# A nanobody against a bacterial DNA alkylation repair enzyme

The starting design was a 126-residue nanobody set against a mostly helical patch of its target, a bacterial DNA alkylation repair enzyme.

Target sequence: MNFAKIQDMKKALPIIDEWLENDNPNTRRAVTEGLRIWTSRPYFKDNPNEAIRRIVALKEDPSEYVRKSVGNALRDISKKFPELIKDELNNWKLESKEINQVYKLASKLIN

Starting design: EVQLVESGGGVVQPGGSLRLSCAASGFTIGPRTMYWYRQAAGIERELIASIILDVIIDYVDSVKGRFTISRDNSENTMYLQMNSLRAEDTGLYYCAKLGPTSFSAFYKPVEDLFVWGQGTLVTVSS

Co-folded model of the target and the binder:
Amino acid sequence: MNFAKIQDMKKALPIIDEWLENDNPNTRRAVTEGLRIWTSRPYFKDNPNEAIRRIVALKEDPSEYVRKSVGNALRDISKKFPELIKDELNNWKLESKEINQVYKLASKLIN
Amino acid sequence: EVQLVESGGGVVQPGGSLRLSCAASGFTIGPRTMYWYRQAAGIERELIASIILDVIIDYVDSVKGRFTISRDNSENTMYLQMNSLRAEDTGLYYCAKLGPTSFSAFYKPVEDLFVWGQGTLVTVSS
């Protein structure tokens, strides 16, 4: 699947979103790992919030493996887009052990 | 069997309001990504609102601030609240959800993979 074109991206986003809501956590994790890498690719480089929003949607995922992927992806994205990740993290309510785990990973390079 | 049924359309004056409903059966709308489209006469269906992964809500610029997507999981129903209606909002309104996909899905227009309702007509005229 080629995400380099805006028209191709509009076609792919609904499928990506369906995979992110898949009952199988391995599928959800595979997509968050893909989005983590794709912020260095043409479409997501120009539209980083489209990747960030989707990764963040899974920050309280019941799977620890998905949550770790979310935290690591946000940390990696913060290398190029530190203010976007900082702004996102400032909106979080740290009310559970699960979201605190993700926050700790995601914020590692910002502070 | 996944089915979507739209309702709530009607005739309204400019500046008026309507609330559309999309009743779902055959699946639970809960965390599922769902869409509102509209189609004016002679034009392709236009995506106007989406609720994605239960937390991301997007609107096309022409309806931002006027339309609000929401859902009620206890009624298995998605809504579109339409305020400050304009003549250009006239059209047939559809709700949609991505249906079951296969490997061949990547070779088809994605909207051919949607389950669509029959639509509900909204007419804004003075």

Numbering runs sequentially along each chain, without an antibody scheme. All structures and outcomes here were computed, not measured.

In the binder's CDR1 loop, Arg32 and Thr33 hydrogen-bonded to target Glu21, and Arg32 paired with target Asp23. CDR2 lay across target Asp17, Leu20, Glu21, Arg53, Arg54 and Ala57. CDR3 brought hydrophobic side chains against target Met1, Pro14, Ile15, Glu18 and Trp19.

## Val55→Gly and Asp58→Ala

In the Val55→Gly, Asp58→Ala variant, predicted binding was far weaker than at the start. Val55 had rested on target Ala57, and Asp58 had formed a salt bridge with target Arg53. Both edits removed the groups responsible, and no reliable pose emerged. The start remained the working design.

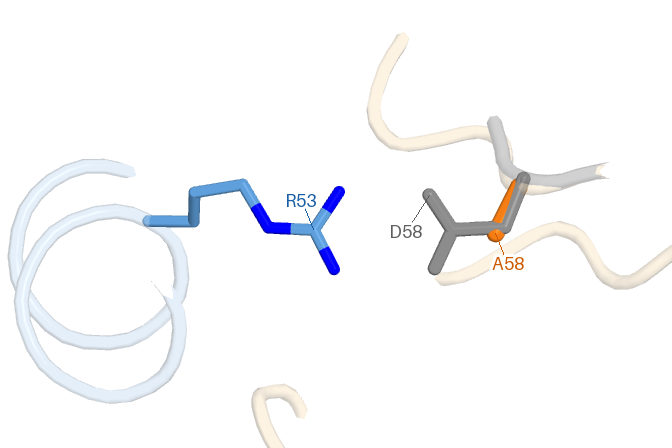
Asp58→Ala near target Arg53, overlaid on the earlier pose, with the old side chain gray, the new one orange and target residues blue. Here and below, any dashes link polar atoms that lie close in one sampled model; a bond that most other predictions lack is treated as absent in the text.

## Arg32→Lys and Phe106→Leu

Swapping in Arg32→Lys and Phe106→Leu left predicted binding about the same. Lys32 lost arginine's hydrogen bond and salt bridge, while Leu106 kept target Ile15 but gave up Met1 and Trp19. The thinner contacts did not explain the level result, and the pair was not adopted.

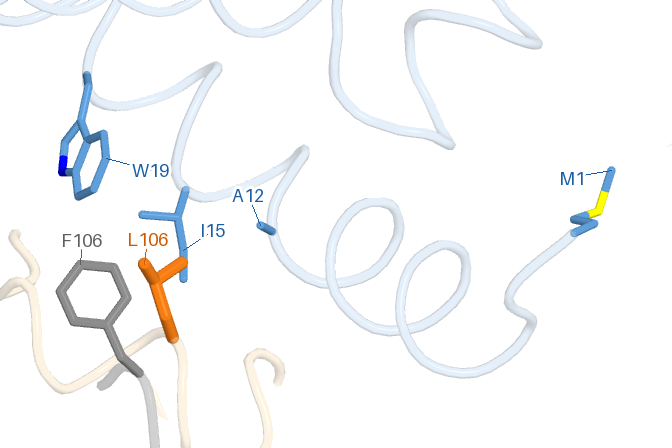
Phe106→Leu beside target Met1, Ala12, Ile15 and Trp19.

## Arg32→Trp and Val55→Tyr

With Arg32→Trp and Val55→Tyr in place, the binder was expected to bind far worse, and its position became uncertain. Large rings may have fitted poorly where arginine had met target Glu21 and Asp23, or where valine had met target Ala57.

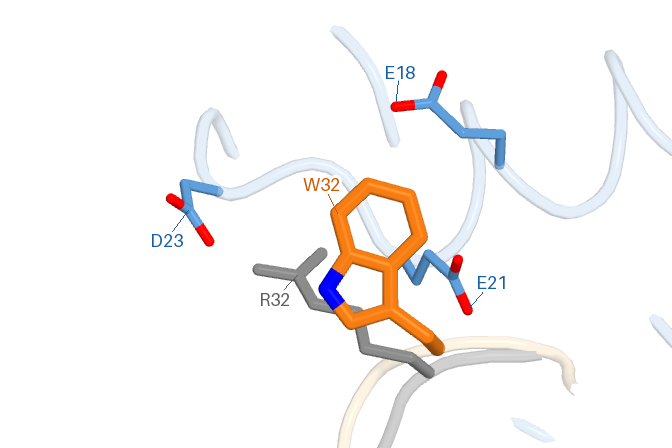
Arg32→Trp overlaid on the earlier pose, near target Glu18, Glu21 and Asp23.

## Arg32→Phe and Ile56→Val

Bearing Arg32→Phe and Ile56→Val, the binder was predicted to bind far less strongly, with no dependable pose. Phenylalanine could not pair with target Asp23, and valine offered less surface to target Arg53 and Arg54. Either loss could have mattered.

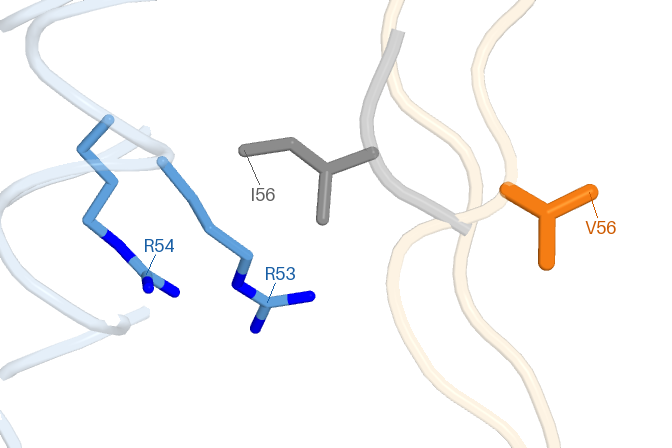
Ile56→Val overlaid on the earlier pose, beside target Arg53 and Arg54.

## Thr33→His and Tyr35→Ile

In the Thr33→His, Tyr35→Ile variant, modelled binding was far weaker. Thr33 had held target Glu21 through backbone and side-chain hydrogen bonds, and Tyr35 had covered target Pro14. Histidine may have disrupted that close polar fit, but no trustworthy pose was available to check.

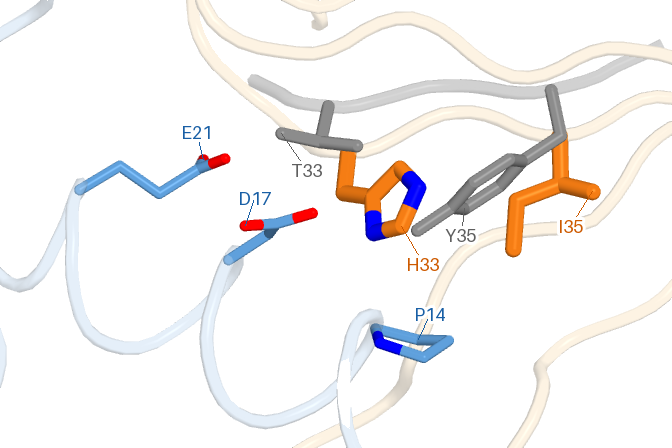
Thr33→His and Tyr35→Ile with target Pro14, Asp17 and Glu21.

## Gly99→Leu and Phe106→Leu

Introducing Gly99→Leu and Phe106→Leu made a stronger predicted binder, which became the working design. Leu99 grazed target Glu18, where glycine had made no steady contact. Leu106 again kept only target Ile15, and binder Leu98 gained target Pro14. Replacing a flexible glycine may have steadied CDR3, though neither edit was tested alone.

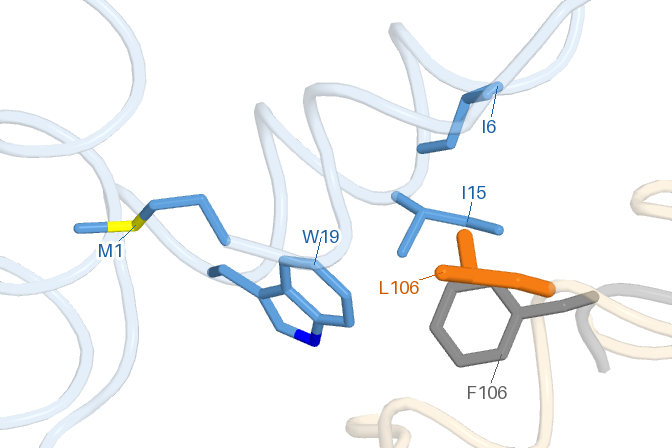
Phe106→Leu among target Met1, Ile6, Ile15 and Trp19.

## Pro31→Arg and Asp54→Gly

With Pro31→Arg and Asp54→Gly, the binder was expected to bind better, and both edits were carried forward. Pro31 had only brushed target Glu21, whereas the longer Arg31 hydrogen-bonded to the backbone of target Ala57. Binder Phe103 also settled against target Met1. Binder position 54 had no steady contact before or after, so any contribution from it was probably indirect.

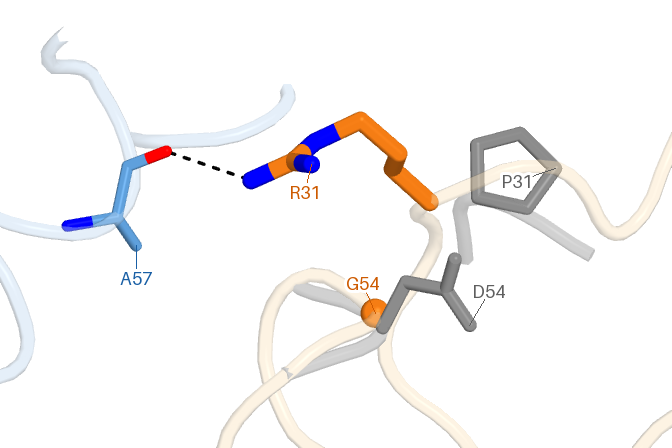
Pro31→Arg and Asp54→Gly with target Ala57.

## Ile52→Arg and Ile56→Trp

In the Ile52→Arg, Ile56→Trp variant, computed binding was weaker than in the working design. Arg52 replaced packing against target Asp17 with a salt bridge, but also came close to the positive target Arg54. Trp56 kept isoleucine's partners. Charge repulsion or the ring's bulk may have outweighed the new bridge and the gains elsewhere.

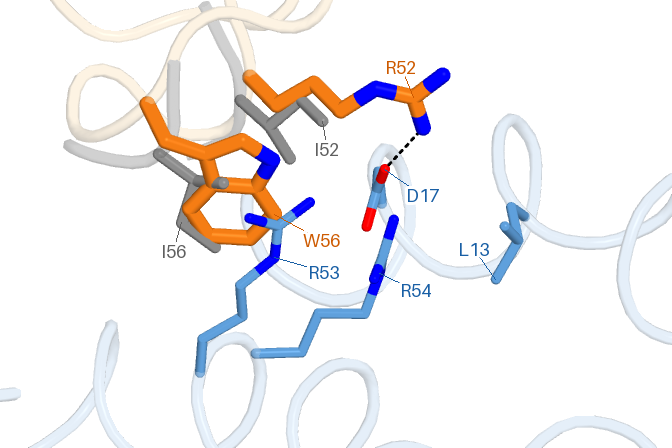
Ile52→Arg and Ile56→Trp near target Leu13, Asp17, Arg53 and Arg54.

## Ile56→Tyr and Lys97→Arg

Swapping in Ile56→Tyr and Lys97→Arg gave a weaker predicted binder. Tyr56 added a hydrogen bond to the backbone of target Arg53 but left Arg54, while position 97 still only skimmed target Glu21. Binder Ile52 lost target Asp17, and binder Leu53 traded target Glu21 for Asp17, suggesting that CDR2 had shifted.

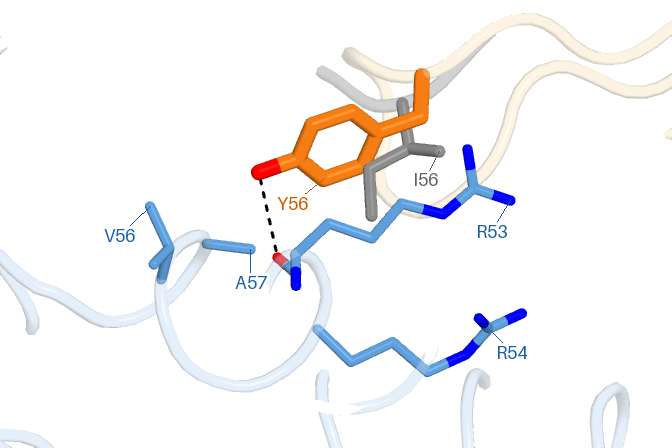
Ile56→Tyr beside target Arg53, Arg54, Val56 and Ala57.

## Val55→Ala and Leu106→Met

With Val55→Ala and Leu106→Met in place, the binder was expected to bind worse. Ala55 no longer reached target Ala57, whereas Met106 retained target Ile6, Ile15 and Trp19, by then leucine's partners. The lost CDR2 packing was a plausible cause, although binder Thr101 also lost its backbone hydrogen bond to target Trp19.

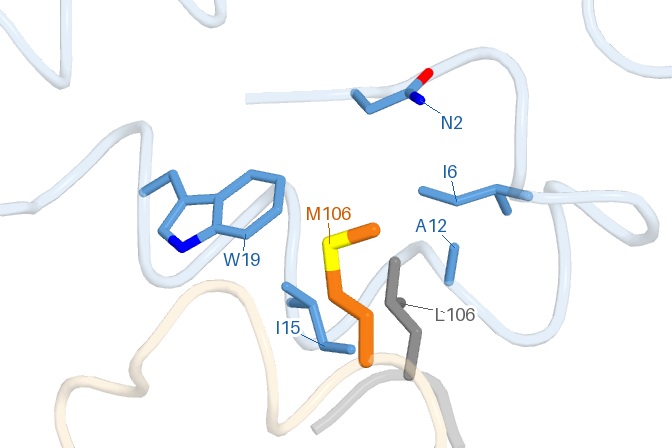
Leu106→Met among target Asn2, Ile6, Ala12, Ile15 and Trp19.

## Arg31→Gln and Ile56→Pro

Bearing Arg31→Gln and Ile56→Pro, the binder was predicted to bind far less strongly and could not be placed reliably. Glutamine may have fallen short of target Ala57, and proline may have distorted the backbone where isoleucine had lain against target Arg53 and Arg54.

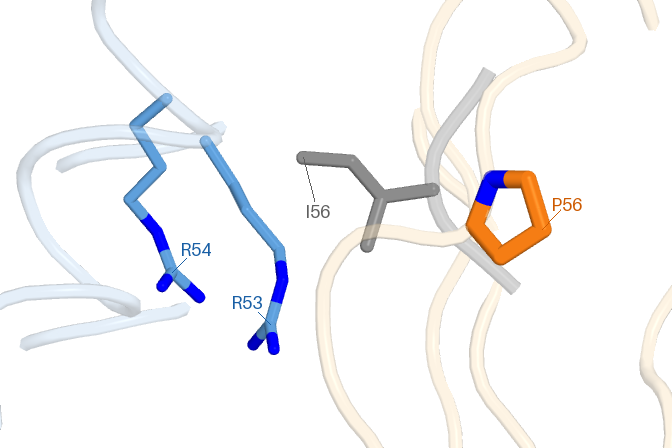
Ile56→Pro overlaid on the earlier pose, near target Arg53 and Arg54.

## Ile56→Tyr and Thr101→Arg

In the Ile56→Tyr, Thr101→Arg variant, modelled binding was far weaker. Tyr56 behaved as before. Thr101 had packed against target Ile15 and made backbone hydrogen bonds to Glu18 and Trp19, while Arg101 merely grazed the latter two. The earlier Tyr56 variant fell less, so losing this anchor probably added to the damage.

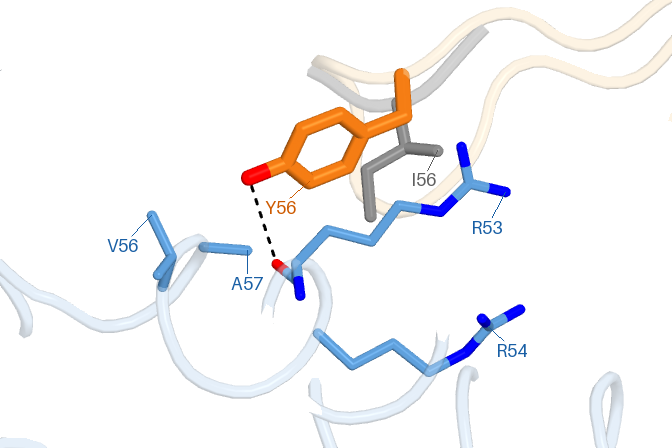
Ile56→Tyr with target Arg53, Arg54, Val56 and Ala57.

## Arg32→Lys and Val110→Ile

Introducing Arg32→Lys and Val110→Ile left an about equally good predicted binder, and the working design stood. Lys32 stayed against target Glu21 without bridging to Asp23, and Ile110 kept target Pro14 but lost Ile15. Again, the salt bridge appeared dispensable when lysine stood in.

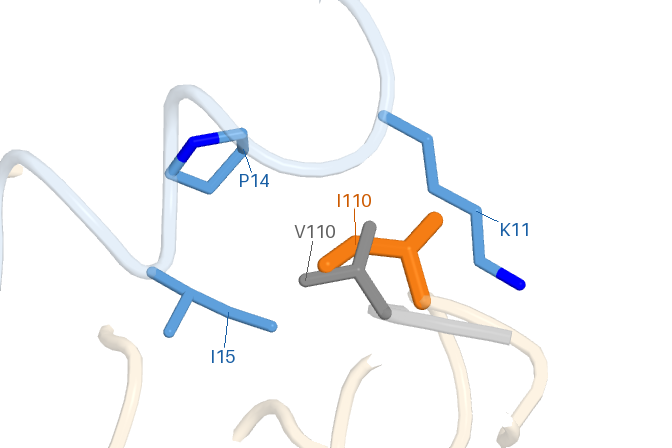
Val110→Ile near target Lys11, Pro14 and Ile15.

## Ser102→Asp and Phe114→Leu

With Ser102→Asp and Phe114→Leu, the binder was expected to bind better, and both edits joined the working design. Position 102 only brushed target Trp19 before and after, and neither residue at 114 held a steady contact. The contacts did not explain the gain.

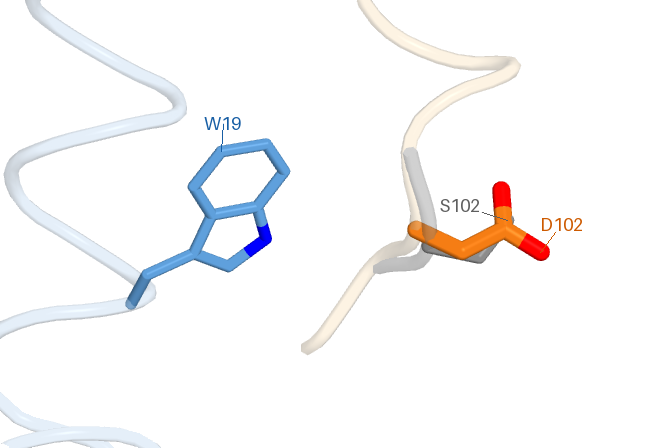
Ser102→Asp beside target Trp19.

## Asp102→Val and Leu113→Tyr

Bearing Asp102→Val and Leu113→Tyr, the binder was predicted to bind less strongly. Faint contacts with target Trp19 and Ile15, respectively, disappeared. These small losses hardly explained the decline, though a largely exposed position 102 might prefer a polar residue.

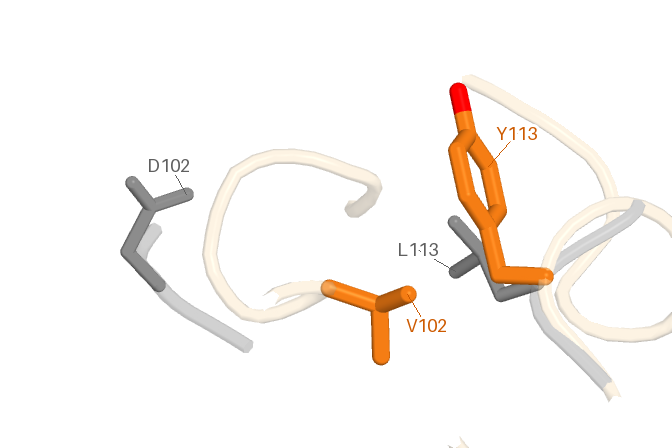
Asp102→Val and Leu113→Tyr, with the old binder overlaid on the new pose and no target residue near enough to draw.

## Arg32→Asn and Tyr107→Arg

In the Arg32→Asn, Tyr107→Arg variant, computed binding was weaker. Asn32 kept target Glu21 but lost the bridge to Asp23, and Arg107 lost tyrosine's light touch on target Lys5. Lysine had given up the same bridge without apparent cost, so the missing positive charge at 32 or the edit at 107 seemed a likelier cause.

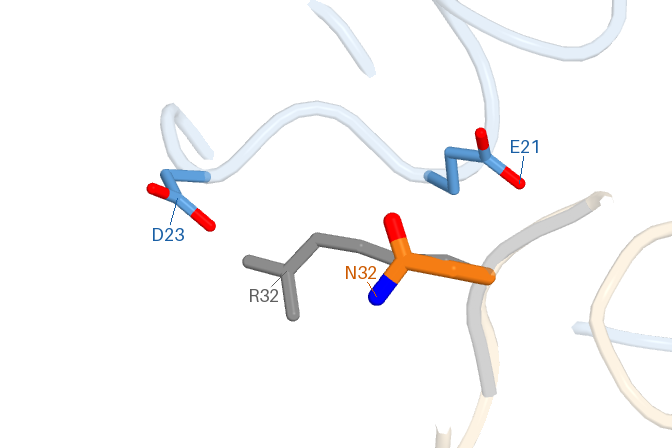
Arg32→Asn beside target Glu21 and Asp23.

## Leu99→Gly and Leu106→Phe

Reverting through Leu99→Gly and Leu106→Phe left a weaker predicted binder. Both positions kept their target partners, but binder Thr101 lost its backbone hydrogen bonds to target Glu18 and Trp19. The leucine pair may therefore have helped by holding the intervening backbone in place.

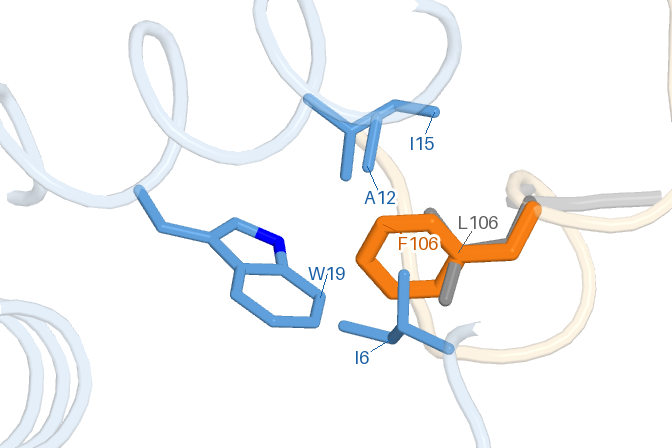
Leu106→Phe among target Ile6, Ala12, Ile15 and Trp19.

## Arg31→Pro and Pro100→Glu

With Arg31→Pro and Pro100→Glu in place, the binder was expected to bind worse. Pro31 lost the hydrogen bond to target Ala57. Glu100 gained one to target Asn22, where proline had only grazed Glu18. That gain apparently could not offset the loss of arginine, a looser CDR3, or both.

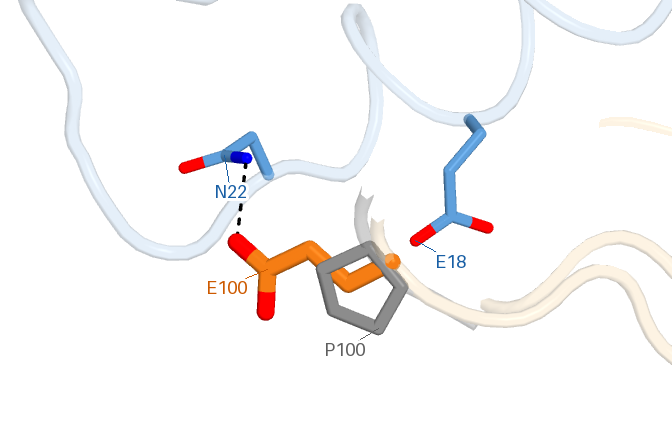
Pro100→Glu near target Glu18 and Asn22.

## Asp102→Ile and Leu106→Glu

Bearing Asp102→Ile and Leu106→Glu, the binder was predicted to bind less strongly. Position 102 still skimmed target Trp19, but Glu106 abandoned target Ile6, Ala12, Ile15 and Trp19, probably because a charge is costly to bury among nonpolar residues. Binder Thr101 also lost its bond to target Trp19.

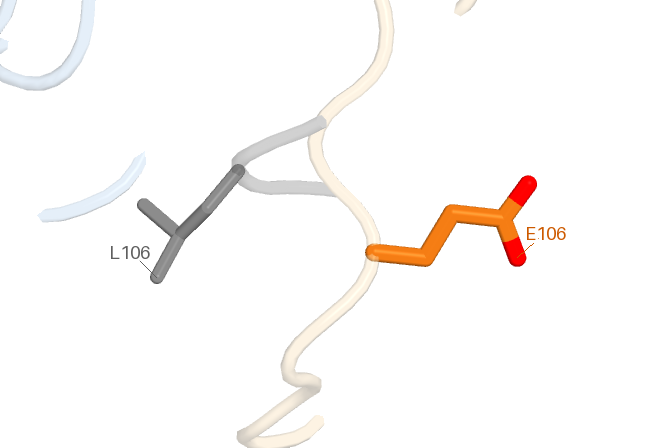
Leu106→Glu, with the old binder overlaid on the new pose and no target residue near enough to draw.

## The final design and what the target favors

The best design carried Pro31→Arg, Asp54→Gly, Gly99→Leu, Ser102→Asp, Phe106→Leu and Phe114→Leu. It was predicted to bind far better than the start, with a confidently modelled interface.

Final sequence: EVQLVESGGGVVQPGGSLRLSCAASGFTIGRRTMYWYRQAAGIERELIASIILGVIIDYVDSVKGRFTISRDNSENTMYLQMNSLRAEDTGLYYCAKLLPTDFSALYKPVEDLLVWGQGTLVTVSS

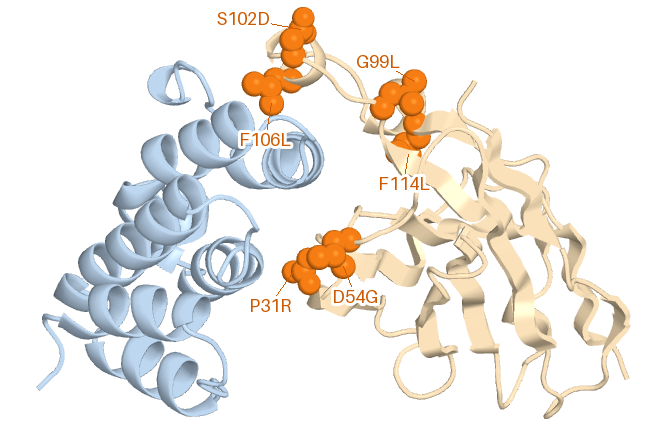
The final complex, with the target pale blue, the binder pale orange and side chains that differ from the start as orange spheres.

Because edits came in pairs, single-position preferences remain inferences. In CDR1, the predictions favored Arg31 reaching the backbone of target Ala57, arginine or lysine at 32 beside the target's acidic Glu21 and Asp23, and Thr33 bonding to that glutamate. In CDR2, they favored aliphatic Ile52, Leu53, Val55 and Ile56 against the target's helices, with Asp58 facing target Arg53. Even charged target residues offered nonpolar stems to pack against.

In CDR3, the predictions favored hydrophobic Leu98, Phe103, Leu106 and Val110 around target Pro14, Ile15 and Trp19, with Thr101 placed for backbone hydrogen bonds. Gly54, Leu99, Asp102 and Leu114 accompanied gains despite little or no direct contact.

The predictions argued against aromatic or neutral residues at binder position 32, shrinking or enlarging Val55, any tested replacement of Ile56, arginine at 52 or 101, hydrophobic residues at 102 and a negative charge at 106.